The target is UPF0235 protein HA254_00105, from Archaea: MVIDSQNAELDLEIIANSREFGIAGFNPWTNALRVKVKAKPLKGEANREILNGLAEIFGRKTEIIRGEKNRKKRILVKGISWPELKKLIQAIQKT

The starting binder is a nanobody of 113 residues: QVQLQESGGGLVQAGGSLRLSCAASGNTRHLYRRGWYRQAPGKEREFVAAIYHVGFTNYADSVKGRFTISRDNAKNTVYLQMNSLKPEDTAVYYCASGLGKYWGQGTQVTVSS

A model of the two together, with the target as the first chain:
Amino acid sequence: MVIDSQNAELDLEIIANSREFGIAGFNPWTNALRVKVKAKPLKGEANREILNGLAEIFGRKTEIIRGEKNRKKRILVKGISWPELKKLIQAIQKT
Amino acid sequence: QVQLQESGGGLVQAGGSLRLSCAASGNTRHLYRRGWYRQAPGKEREFVAAIYHVGFTNYADSVKGRFTISRDNAKNTVYLQMNSLKPEDTAVYYCASGLGKYWGQGTQVTVSS
């Protein structure tokens, strides 16, 4: 396995109280990913749902690095470069 | 709910080949990445290879050049072609989704010298 030594930062906009967890859109001009979560915007539950769900989608560990209590957040996605992550996000949007 | 089913394991002599399959069923709409992991007795489970639905692949250094991961979207199946097998490749091989939300039950690969 080749471990990418780079990490990528990704801006999120959170839509709480949704019927299901998922990606709701991506703005390629601002590079912000819209993410819907089932949890209310409580700091523990919503953040855990976001991190676990995106880690599952990207196959990479994630952590919040800015905006822990804000619906606009920034996360770190470990072991992937930004160009690779952007390609992955854009490909996910076509499904 | 996603179910993952591995197949294709077995006994093979060193230098031989096997192809493992990982079929997925259930609500697979968000199954964007599948990977293979393996665990030998007394050792920690280790990453082997992964593929994204968009074709990106990653390999552990120990298998690079010998193993090839691929996918068939119509069958919702991921394959691991294992060539030039070594006794060190002996392990239970597991298919997993994403970062391990769903796991298969494992298939034994045994490489004799």

The site on the target spans helical residues A55 to F58, E84, K87, L88, A91 and I92, along with loop residues D4, S5, G59 to K61, G79, I80 and T95. Residues are numbered sequentially along each chain, not by an antibody scheme, and every mutation is in the binder.

All structures and binding outcomes here are computed, with nothing measured in the lab. The starting design, which has no reliably predicted placement on the target, is the first running best.

## Trial 1

What does R33S+N58L+L99P do to the starting design?

Prediction: Computed binding goes up sharply, and a defined complex appears. In CDR3, P99 rests against the target's A55, E56, G59 and R60. In CDR2, L58 meets the target's I80 and E84, while S33 in CDR1 just grazes target G59. Compact side chains may let the binder approach that glycine, though the three effects cannot be separated. This becomes the running best.

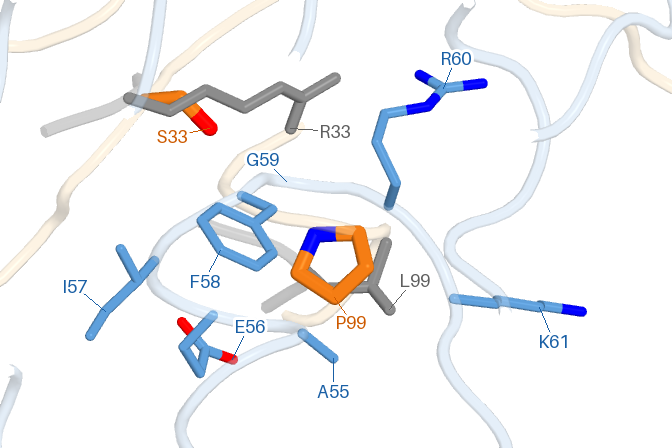
L99P and R33S near target A55 to K61, with old side chains gray, new ones orange and target residues blue. Each close-up shows one of several predicted models, with close polar atoms joined by dashes; the text goes by what most predictions agree on, which may be fewer bonds.

## Trial 2

How does G98A+P99K fare in CDR3?

Prediction: It ranks far lower, with no dependable placement. G98 lies at the edge of target G59, where even a methyl group may intrude. Lysine also replaces the proline ring with a flexible positive chain near target R60.

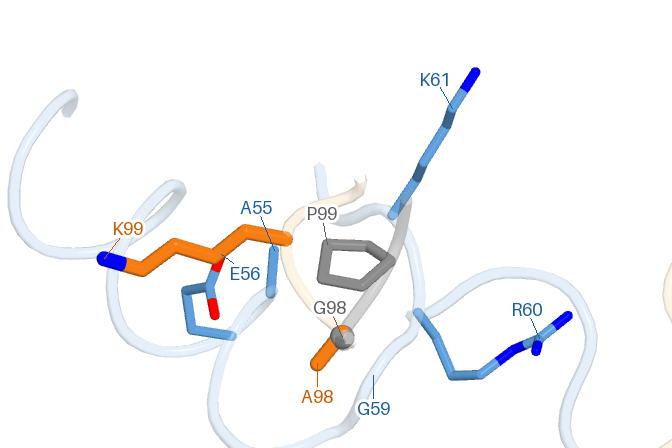
P99K and G98A laid onto the earlier pose, near target A55, E56, G59 and R60.

## Trial 3

What follows from Y52K+V54I+L58I in CDR2?

Prediction: Predicted affinity decreases steeply, and the pose becomes uncertain. In the running best, Y52 hydrogen-bonds to the backbone of target F58 and leans on that residue and L88, a role lysine is unlikely to fill. The other mutations reshape the side chains facing target A91 and I92, and I80 and E84.

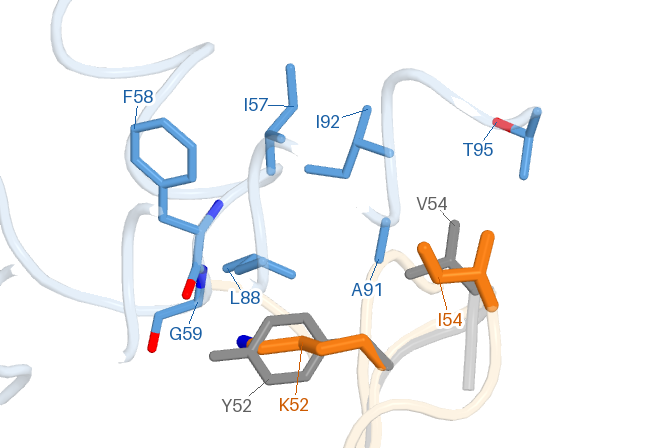
Y52K and V54I laid onto the earlier pose, near target F58, L88, A91 and I92.

## Trial 4

Where does Y32T+F56L rank?

Prediction: It scores far below the running best. T32 keeps the tyrosine's contacts with target E56 and I57 and adds hydrogen bonds to both. But where the binder's F56 covers target E84, K87 and L88, leucine reaches only L88. The binder's L58 also loses target I80, and its K64 loses a salt bridge to target E84. The new hydrogen bonds apparently cannot offset these losses.

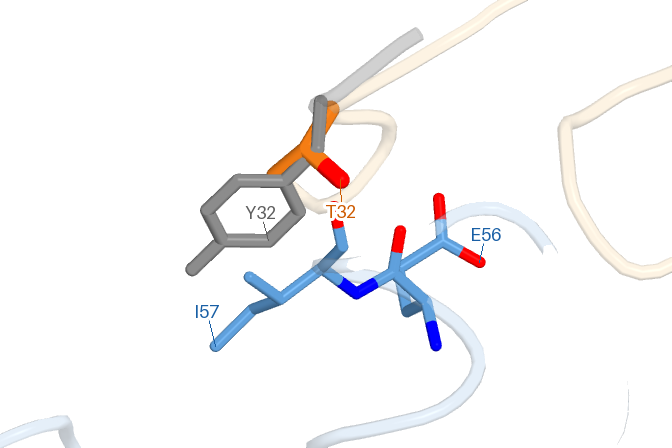
Y32T beside target E56 and I57.

## Trial 5

What is the effect of S33L+Y52S+L58V?

Prediction: Computed binding goes down heavily, leaving no trustworthy pose. Serine lacks the ring that Y52 sets against target F58 and L88, and valine has less reach toward target I80. Leucine at 33 may also crowd target G59.

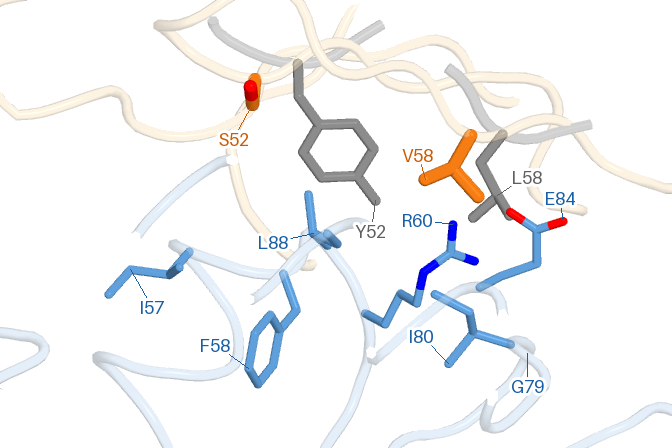
Y52S and L58V near target F58, I80, E84 and L88.

## Trial 6

How does F56L+L58Q compare?

Prediction: It ranks much lower and cannot be placed reliably. The binder's F56 and L58 together cover the target from I80 to L88. A smaller side chain at 56 and a polar one at 58 plausibly weaken that nonpolar cover.

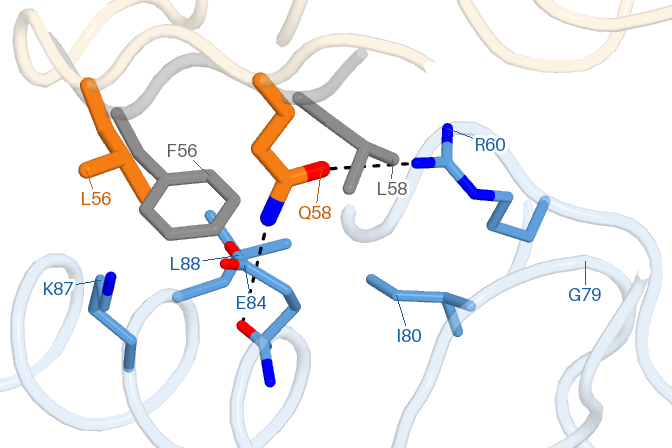
L58Q and F56L near target I80, E84, K87 and L88.

## Trial 7

What happens with S33L+P99H?

Prediction: Predicted affinity decreases greatly, and the binder's position is unresolved. S33 and P99 both adjoin target G59, which has no side chain, so they face bare backbone. Two larger residues may not fit there.

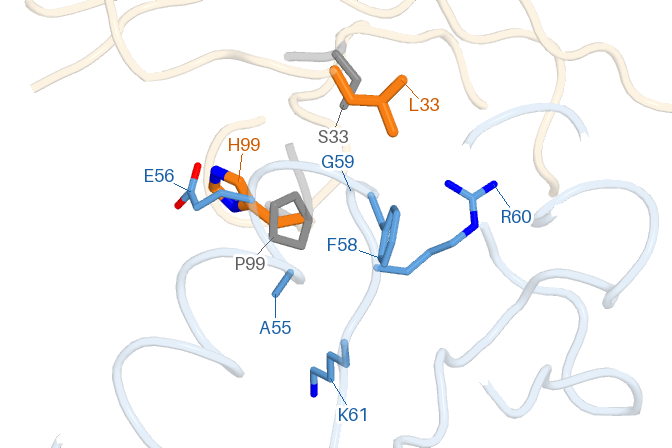
P99H and S33L near target A55, E56, G59 and R60.

## Trial 8

What comes of Y32R+L58K?

Prediction: The variant scores far below the running best, without a settled pose. Y32 contacts target E56 and I57, and L58 contacts target I80 and E84. Positive charges might seem to suit those glutamates, but each position also faces an isoleucine, and nonpolar contact may matter more.

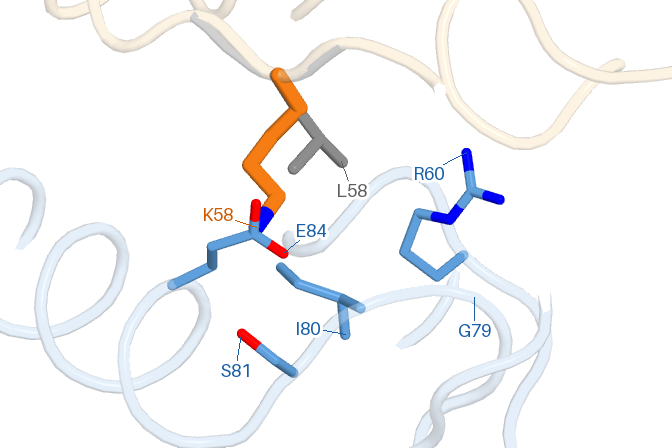
L58K laid onto the earlier pose, near target R60, I80 and E84.

## Trial 9

How does Y32I+P99S rank?

Prediction: It ranks far lower, and no clear binding mode remains. Isoleucine removes the flat ring lying against target E56 and I57. Serine is small but lacks proline's nonpolar ring and backbone restraint, so size may be only part of what position 99 needs.

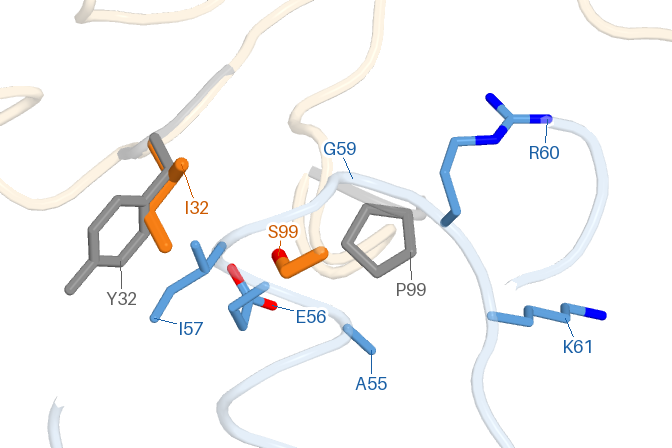
P99S and Y32I laid onto the earlier pose, near target A55 to I57, G59 and R60.

## Trial 10

What does R29S+K101T change?

Prediction: Computed binding goes up. In CDR3, K101 only brushes target E56, whereas T101 sits against it and forms a hydrogen bond. A short hydroxyl side chain may hold this glutamate better than a mobile lysine does. Position 29 in CDR1 has no lasting target contact either way, though it could contribute indirectly. Both mutations join the running best.

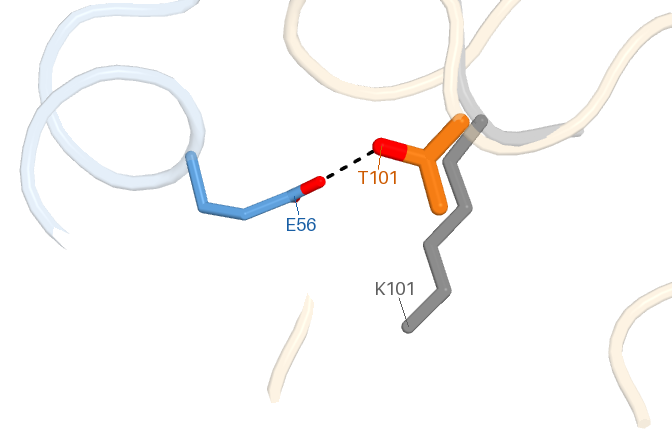
K101T beside target E56.

## Trial 11

What is the result of V54T+T101K?

Prediction: Predicted affinity decreases sharply, and the binder shifts. K101 gives up the hydrogen bond to target E56. V54 touches target A91, I92 and T95, whereas T54 contacts A91 and K94 and hydrogen-bonds to the A91 backbone.

The binder's Y32 leaves target E56, and its Y52 leaves target F58 to bond with the I57 backbone. The framework gains a salt bridge from E44 to target K61 and a contact from F47 to target G59, but these seem a poor exchange.

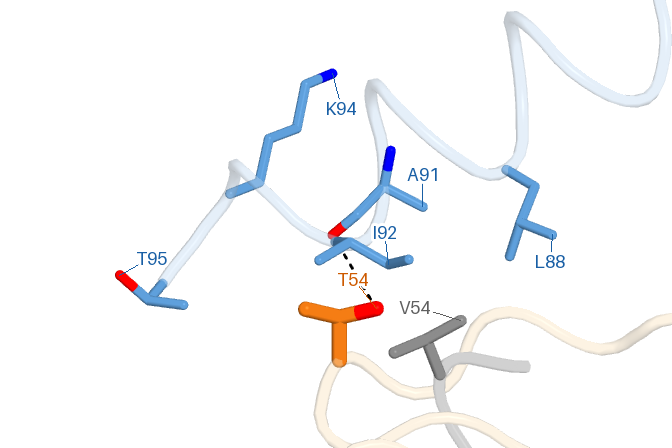
V54T near target A91, I92, K94 and T95.

## Trial 12

How does P99F+T101D perform?

Prediction: It scores far below the running best and has no credible pose. Phenylalanine may be too bulky for the space P99 fills along target A55 to R60. Aspartate replaces the hydrogen-bond partner of target E56 with a like charge, which probably repels it.

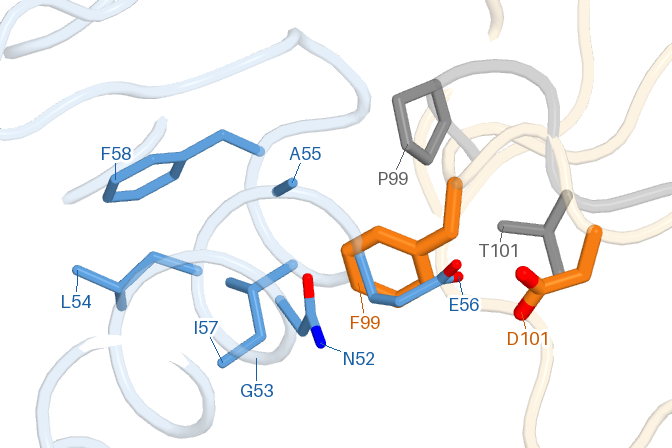
P99F and T101D laid onto the earlier pose, near target N52 to F58.

## Trial 13

Where does T28I+H53R land?

Prediction: It ranks higher and becomes the running best. Neither position 28 in CDR1 nor position 53 in CDR2 holds a persistent target contact before or after, so the contacts do not explain the gain.

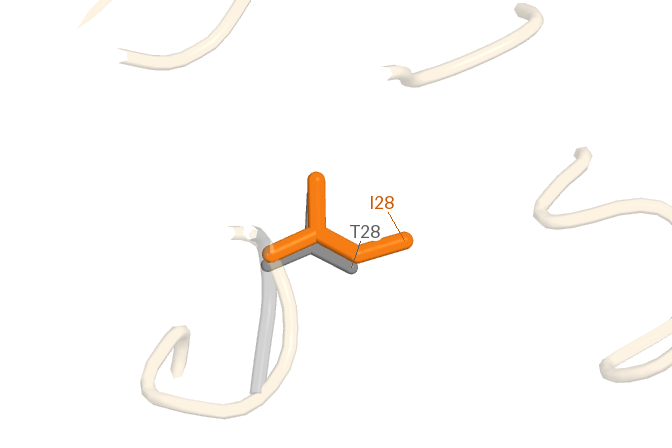
T28I, with no target residue close enough to be drawn.

## Trial 14

What does Y32R+Y52G+F56D do?

Prediction: Computed binding goes down steeply, and the placement turns unreliable. The mutations remove the rings facing target E56 and I57, F58 and L88, and E84 to L88. Glycine probably leaves a gap, and aspartate brings a negative charge near target E84.

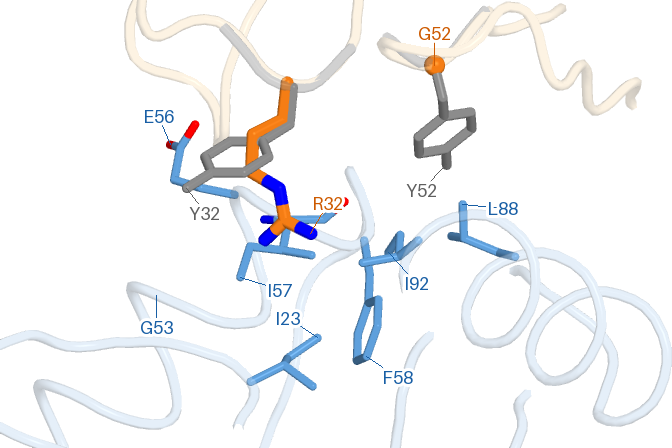
Y32R and Y52G laid onto the earlier pose, near target E56, I57, F58 and L88.

## Trial 15

How does V54P+P99H score?

Prediction: It falls far below the running best, with no well-defined complex. Proline at 54 may bend CDR2 away from target A91, I92 and T95. Histidine again displaces the proline that fits against target G59 and R60. Either could be responsible.

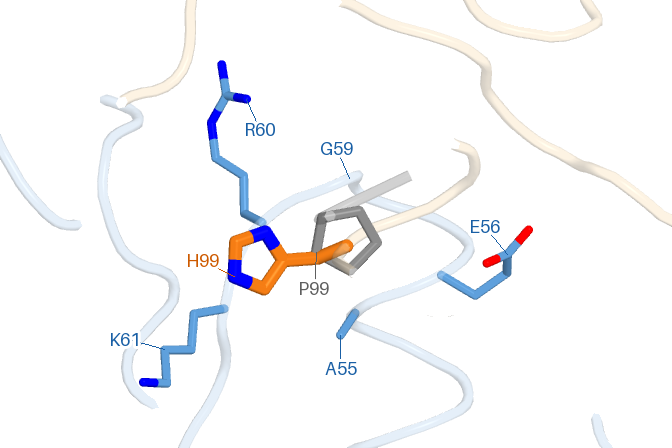
P99H near target A55, E56, G59 and R60.

## Trial 16

What follows from S33T+V54T?

Prediction: Predicted affinity decreases greatly, although the mutated residues keep their partners. T33 presses more fully on target G59, and T54 still touches target A91, I92 and T95. However, the binder's P99 loses target G59 and its F56 loses target E84. The added methyl at 33 may hold the binder off, or the hydroxyl at 54 may suit its largely nonpolar surroundings poorly.

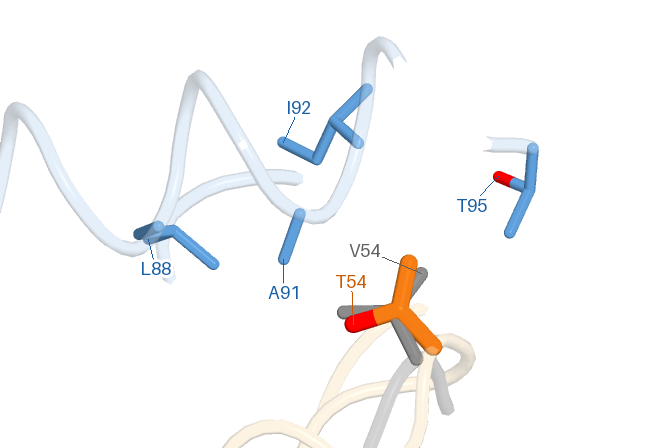
V54T near target L88, A91, I92 and T95.

## What this target wants

The overall best is the design from trial 13, carrying T28I+R29S+R33S+H53R+N58L+L99P+K101T. It ranks far higher than the start, and its interface is predicted with confidence.

Its sequence is: QVQLQESGGGLVQAGGSLRLSCAASGNISHLYSRGWYRQAPGKEREFVAAIYRVGFTLYADSVKGRFTISRDNAKNTVYLQMNSLKPEDTAVYYCASGPGTYWGQGTQVTVSS

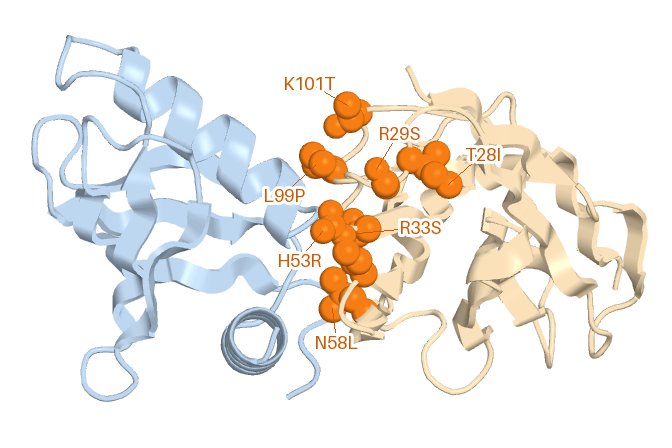
The final complex, with the target pale blue, the binder pale orange and side chains that differ from the start as orange spheres.

The predictions favor a largely nonpolar CDR2. Y52 supplies a ring for target F58 and L88, plus a hydrogen bond to the F58 backbone. V54 fits target A91, I92 and T95, F56 spans target E84, K87 and L88, and L58 covers target I80 and E84.

Near target G59, they favor compact binder residues: S33, G98 and P99. Target E56 is held by the ring of Y32, which also meets target I57, and by the hydroxyl of T101.

The framework contributes too. Y37 hydrogen-bonds to target R60, F47 lies against that arginine, and K64 forms a salt bridge with target E84. The binder's D61 sits near a like charge, target D4, and no trial tests it.

The predictions argue against removing the aromatic rings, adding bulk beside target G59, replacing P99, putting polar or charged groups at binder positions 54 and 58, or placing an acid next to target E56. Because every trial combines mutations, these preferences are inferences from groups of changes.